# Shaping a nanobody interface with ribosomal protein S8

The target is archaeal 30S ribosomal protein S8: MDILSDALNIIRVHKNAGKSECRVHSNKITGEVLKIMQREGYIGQFEQVTEGPSVYFVVKDIGPINDCGTIKPRAPLKAVDVSKAEEQYLPSKDFGVLIITTPKGIVTNKEIKDLKSGGRLVAFIY

The starting nanobody is: QVQLQESGGGLVQPGGSLRLSCAASGSNIRYDRMGWYRQAPGKQREQVATIYGSGRTKYADSVKGRFTISRDNAKNTVYLQMNSLKPEDTAVYYCNAIAFRPGQDDTESWGQGTQVTVSS

The site centres on a target helix carrying K35, R39 and E40, followed by G41 in a loop. A second helical stretch presents K110, E111 and D114. The binder's CDR1 lies against this second stretch, CDR2 gathers around E40 and G41, and CDR3 reaches K35 and R39. Residues are numbered sequentially along each chain, without an antibody numbering scheme.

Every structure and every effect on binding described here is computed, with none measured. Each trial modifies the best design so far, called the incumbent, and is compared with it.

## Trial 1: R30N/D106N

Both replacements exchange a charge for a neutral amide. Binder R30, in CDR1, forms a salt bridge with target D114, and D106, in CDR3, forms one with target K35.

Predicted affinity increases, and the variant becomes the incumbent. N30 has no steady partner, but N106 rests against K35 and hydrogen-bonds to its backbone and to target Q38. Binder Y31 and R33 also gain contacts with target R39. Closer engagement of this helix may outweigh the lost salt bridges, though neither replacement can be credited alone.

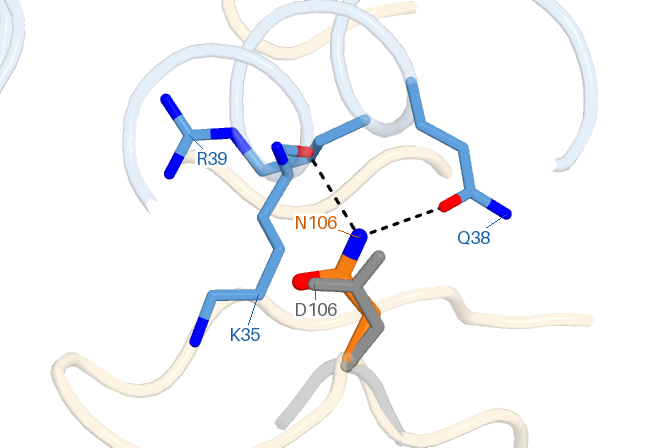
D106N near target K35, Q38 and R39, with the old binder laid onto the new pose (old side chain gray, new one orange, target residues blue). Throughout, dashed lines are the polar contacts of just the one model drawn; the text counts only contacts that most of the models share.

## Trial 2: Y52W

Binder Y52, in CDR2, lies against target E40 and G41. With tryptophan here, predicted affinity decreases sharply, and the binder can no longer be placed reliably. There are no new contacts to interpret, but a ring lying so near the target backbone may have little room to grow.

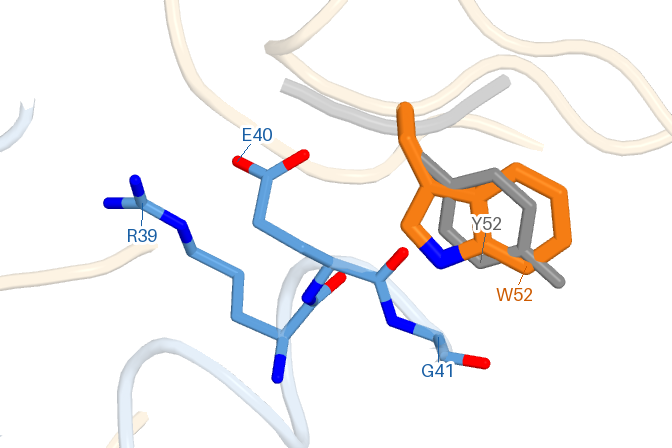
Y52W beside target R39, E40 and G41.

## Trial 3: Y31T/F100S

Two binder aromatics give way to small hydroxyl side chains. Y31, in CDR1, covers target K110, E111 and D114, hydrogen-bonding to D114 and, through its backbone, to R39. F100, in CDR3, covers target K35, I36 and R39.

The pair increases predicted affinity and is carried forward. T31 gives up D114, keeps the other contacts and hydrogen-bonds to E111. S100 loses I36 but hydrogen-bonds to R39, while the backbone of binder R101 reaches K35. The new polar contacts plausibly help, although one replacement could be masking a cost of the other.

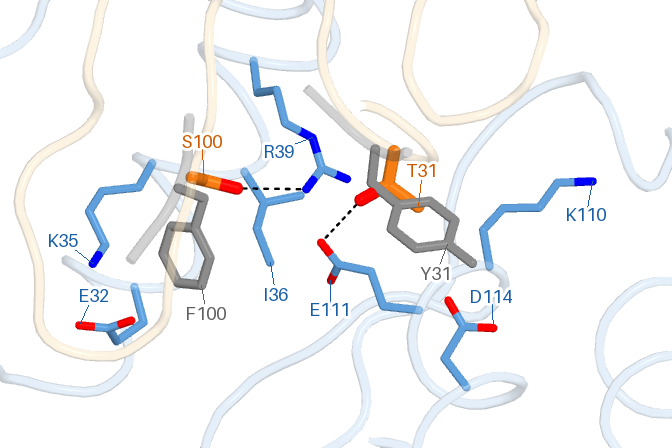
Y31T/F100S among target residues including K35, I36, R39, K110, E111 and D114.

## Trial 4: S54D

In CDR2, binder S54 hydrogen-bonds to target E40 through both its backbone and its hydroxyl. Aspartate brings a large decrease in predicted affinity. The binder shifts, D54 only grazes target N66, and CDR3 loses contacts with K35 and R39. The likely cause is that a hydrogen-bond donor has become a negative charge facing another carboxylate.

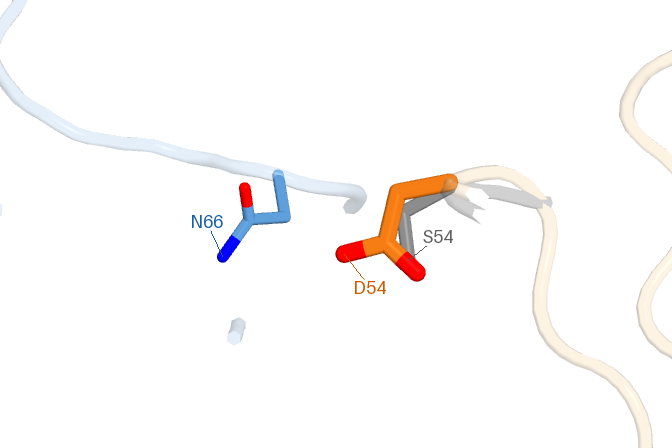
S54D and target N66, with the old binder laid onto the new pose.

## Trial 5: S54A/S100R

Binder S54 offers its hydroxyl to target E40, while S100 touches target K35 and hydrogen-bonds to R39. When both are replaced, predicted affinity decreases.

A54 retains only the backbone bond to E40. R100 forms a salt bridge with target E32 and reaches I36 and the I106 backbone, but binder T31 loses its bond to E111, and R101 and Q104 lose theirs to K35. These losses, with the missing hydroxyl, may outweigh what arginine adds.

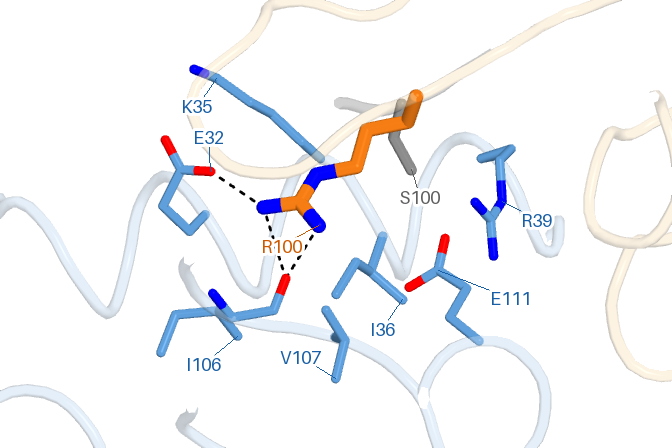
S100R with target residues including E32, K35, I36, R39 and I106.

## Trial 6: D32S/N106Q

Binder D32, in CDR1, only brushes target R39, whereas N106 hydrogen-bonds to target Q38 and the K35 backbone. Predicted affinity decreases with this pair. S32 makes no lasting contact, Q106 turns to R39, and binder T31 loses its bonds to R39 and E111. Glutamine's extra methylene may carry the amide past its former partners, though D32S could also contribute.

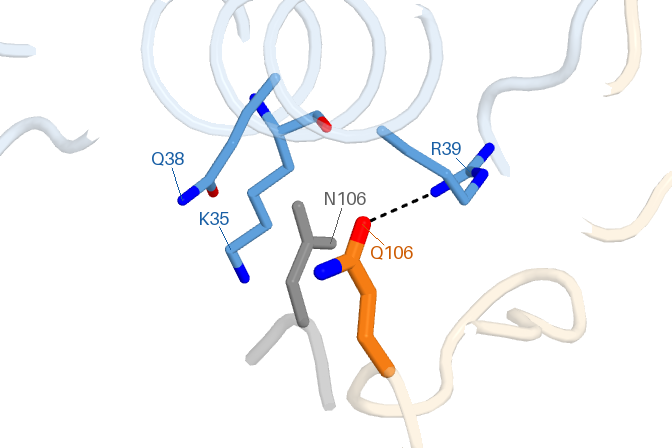
N106Q beside target K35, Q38 and R39.

## Trial 7: R33K

Binder R33, in CDR1, lies along target R39 and hydrogen-bonds to the Q38 backbone. Lysine preserves the charge, yet predicted affinity decreases steeply. K33 still touches R39 but lacks the backbone bond, and binder S100 loses contacts too. This suggests that the reach and hydrogen-bonding geometry of the guanidinium group matter beyond its charge.

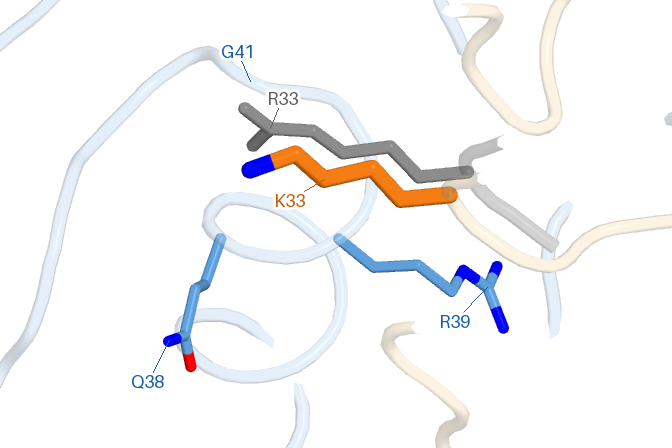
R33K beside target Q38, R39 and G41.

## Trial 8: T31I/S54A

Each replacement removes a binder hydroxyl: that of T31 bonds to target E111, and that of S54 to target E40. Predicted affinity decreases greatly, and no dependable binding arrangement emerges. Depriving both carboxylates of donors is a plausible cause. S54A has now appeared in two unfavorable pairs, which implicates it without isolating it.

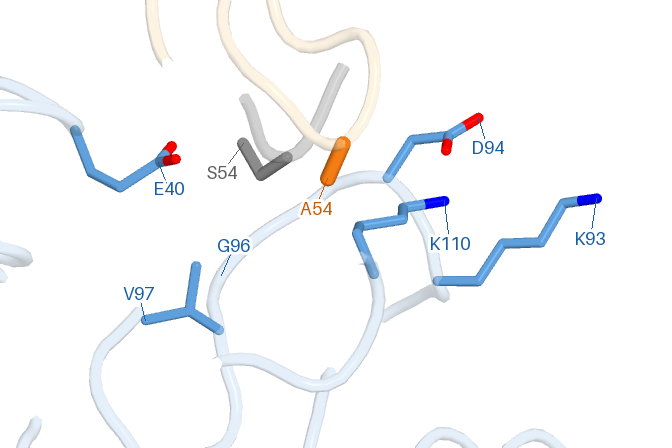
S54A laid onto the earlier design's pose, with target residues including E40, K93, D94 and K110.

## Trial 9: R101E

Binder R101, in CDR3, contacts target K35 through a backbone hydrogen bond. Reversing its charge decreases predicted affinity by a wide margin. E101 has no stable contact, and binder T31 and S100 lose interactions, although P102 gains some with target K104 and V107. Since glutamate has the same backbone, the effect is probably indirect, through electrostatics or loop conformation.

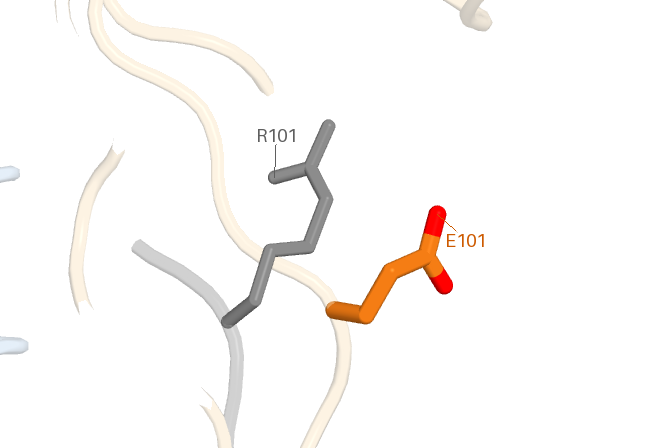
R101E, with no target residue close enough to be drawn.

## Trial 10: S100Y

Binder S100 sits against target K35 and R39 and hydrogen-bonds to the latter. With tyrosine, predicted affinity increases, giving a new incumbent.

Y100 packs against target K35, I36, R39 and I106, and hydrogen-bonds to E32 and the I106 backbone. Binder T31 gains a bond to R39, while R101 loses its bond to K35. Tyrosine seems to suit this mixed surface: its ring can cover the isoleucines and the aliphatic stems of the basic residues, while its hydroxyl reaches polar partners.

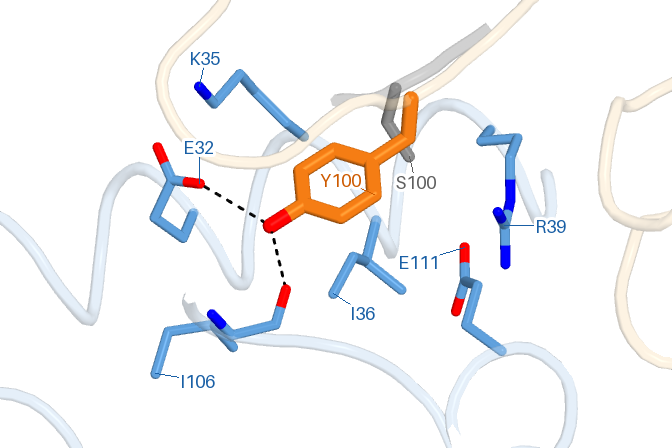
S100Y with target residues including E32, K35, I36, R39 and I106.

## Trial 11: Y100Q/G103S

Binder Y100 spans the patch around target I36 and I106, and G103, also in CDR3, makes a backbone hydrogen bond to target E32. The result is a large decrease in predicted affinity, with the binder's position left uncertain. Losing the ring may remove important packing, and serine may restrict the loop, but the two effects cannot be separated.

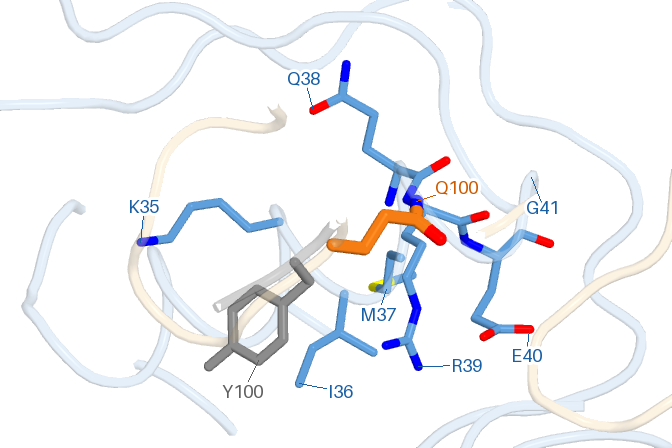
Y100Q laid onto the earlier design's pose, beside target K35 through G41.

## Trial 12: G103E

Here binder G103, whose backbone bonds to target E32, is replaced alone. Predicted affinity decreases severely, and the prediction settles on no reliable complex. Glutamate may be repelled by E32. Alternatively, the loop may need glycine's small size or backbone freedom, which would also fit trial 11.

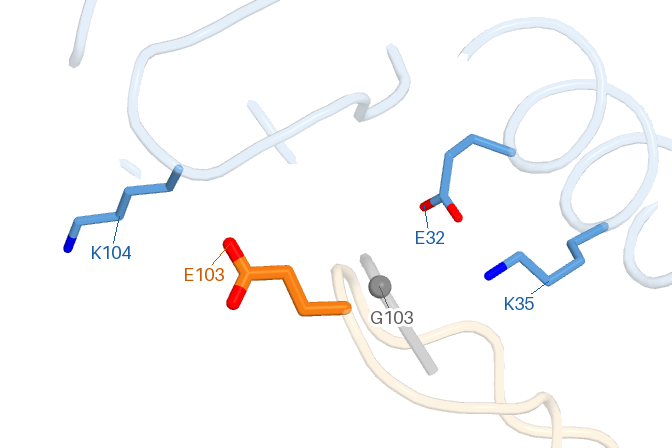
G103E laid onto the earlier design's pose, near target E32, K35 and K104.

## Trial 13: P102L

Binder P102, in CDR3, rests on G105 in a target loop. Leucine strongly decreases predicted affinity and leaves no trustworthy pose. Proline's compact ring restricts the backbone, so it may hold CDR3 in a shape that a larger, more flexible residue cannot maintain.

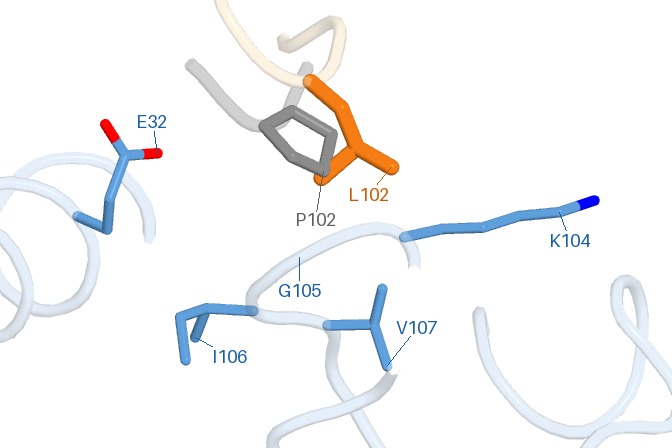
P102L near target E32 and K104 through V107.

## Trial 14: S54K/R56Y

Both binder positions face target E40 from CDR2. S54 bonds to its side chain, while R56 bonds to its backbone and leans on target F95. Predicted affinity decreases sharply, and the binder finds no convincing placement. Although lysine complements glutamate in charge, it may be too long for serine's place, and losing R56 could matter as well.

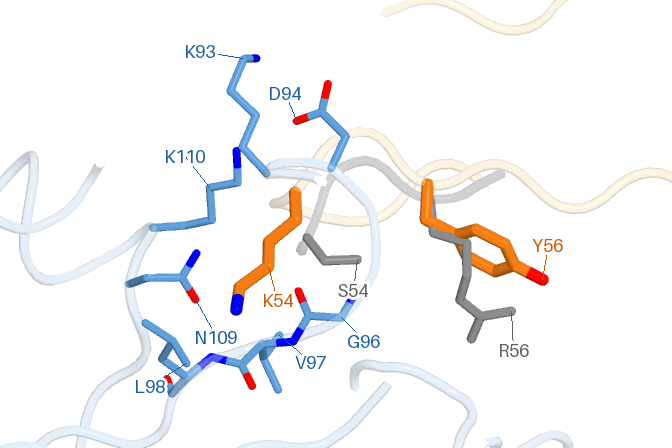
S54K/R56Y laid onto the earlier design's pose, with target residues including K93, D94, V97 and K110.

## Trial 15: G53V/P102S

The backbone of binder G53, in CDR2, hydrogen-bonds to target E40, and P102 touches target G105. Together the replacements greatly decrease predicted affinity. V53 contacts R39 instead of E40, S102 merely skims target E32, G105 and I106, and binder T31 loses several contacts. Valine may crowd CDR2 while serine loosens CDR3, and either could dominate.

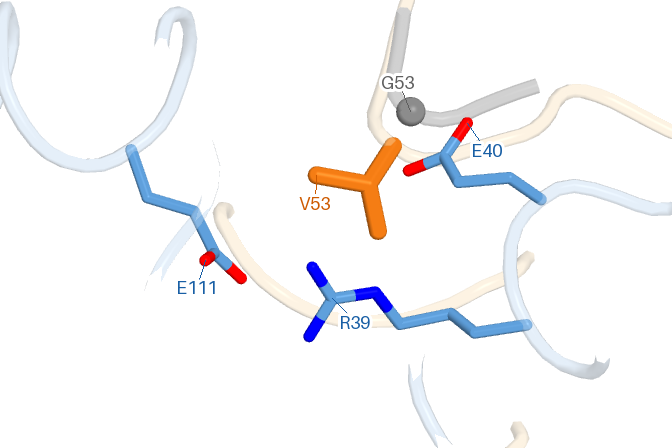
G53V beside target R39, E40 and E111.

## Trial 16: N30Y

In the current incumbent, binder N30 hydrogen-bonds to target D114. Predicted affinity decreases steeply with tyrosine. Y30 settles against target K110 and K113, the pose shifts, and binder T31 loses its bonds to R39 and E111. CDR2 makes new contacts, but accommodating the ring appears to pull CDR1 out of register.

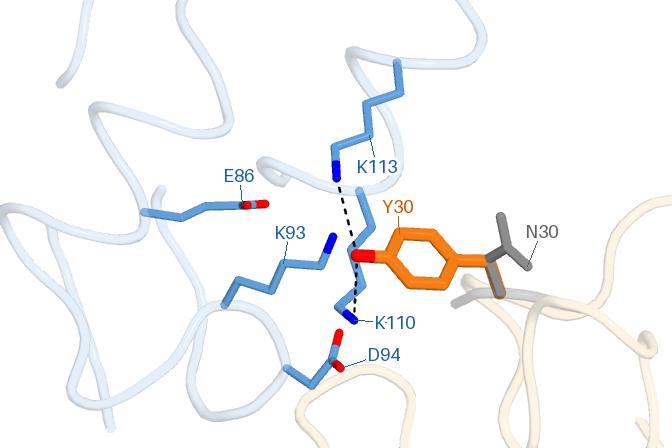
N30Y with target residues including K110 and K113, the old binder laid onto the new pose.

## Trial 17: R33I

This replacement puts a branched hydrocarbon where binder R33 meets target R39 and the Q38 backbone. A large decrease in predicted affinity follows, with no well-defined complex. Isoleucine's side chain cannot donate a hydrogen bond, so the result agrees with the inference from lysine that arginine's polar tip matters.

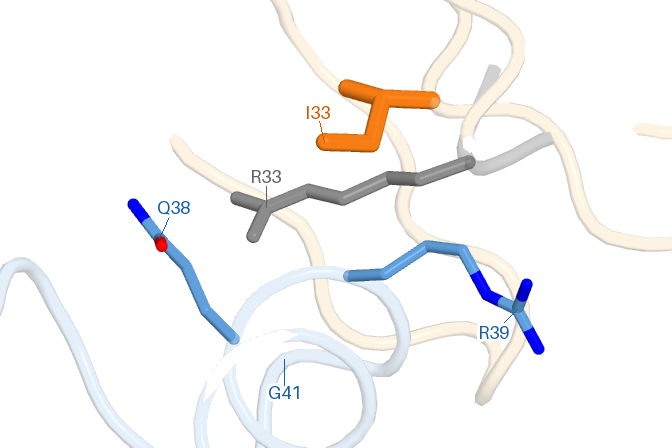
R33I beside target Q38, R39 and G41.

## Trial 18: R33L/Y52W

Binder R33 and Y52 together cover target Q38 through G41. Replacing both decreases predicted affinity greatly and leaves the pose unresolved. Y52W was already damaging alone in an earlier incumbent, so this says little about leucine, although it too lacks arginine's donors.

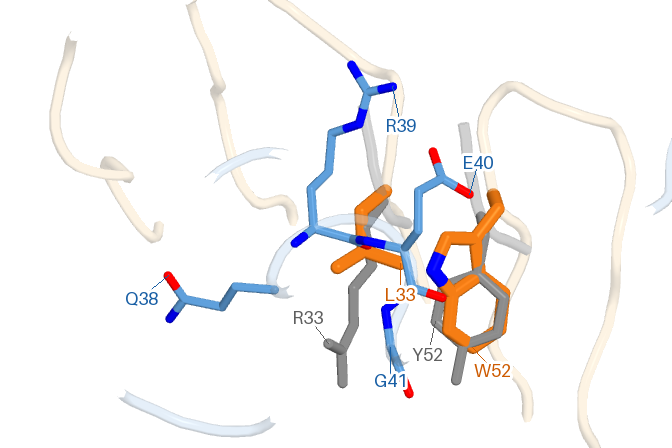
R33L/Y52W laid onto the earlier design's pose, beside target Q38 through G41.

## The resulting design

The best design is the incumbent from trial 10, which carries R30N/Y31T/F100Y/D106N relative to the start. Its predicted affinity is much higher, and its interface is modelled with confidence.

Its sequence is: QVQLQESGGGLVQPGGSLRLSCAASGSNINTDRMGWYRQAPGKQREQVATIYGSGRTKYADSVKGRFTISRDNAKNTVYLQMNSLKPEDTAVYYCNAIAYRPGQDNTESWGQGTQVTVSS

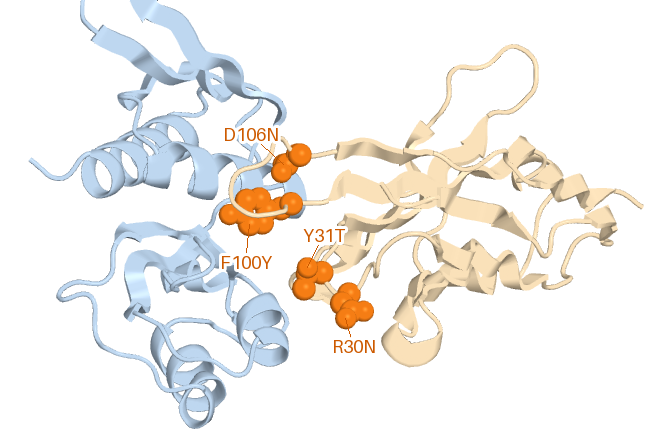
The whole final complex, with the target pale blue, the binder pale orange and side chains that differ from the start as orange spheres.

## What this target wants from a binder

The predictions favor well-placed hydrogen bonds along the target helix from E32 to E40, supported by aromatic packing near I36 and I106. The clearest evidence comes from single replacements in the binder. Position 100 favors tyrosine over serine, apparently for its ring and far-reaching hydroxyl. Position 33 favors arginine, which reaches the target Q38 backbone. Around target E40, position 54 favors serine, a small donor, and position 52 favors tyrosine over tryptophan. CDR3 does best retaining R101, P102 and G103, probably in part to preserve its shape.

Paired replacements give less direct support for short polar side chains on the binder: N30 facing target D114, T31 between R39 and E111, and N106 against K35 and Q38. They also suggest keeping binder G53 and R56 beside target E40.

The predictions disfavor acidic residues at binder positions 54, 101 and 103, tyrosine at 30, and added bulk in CDR2. Even conservative exchanges such as R33K and Y52W carry large predicted costs, so side-chain geometry deserves as much attention here as charge or chemical class.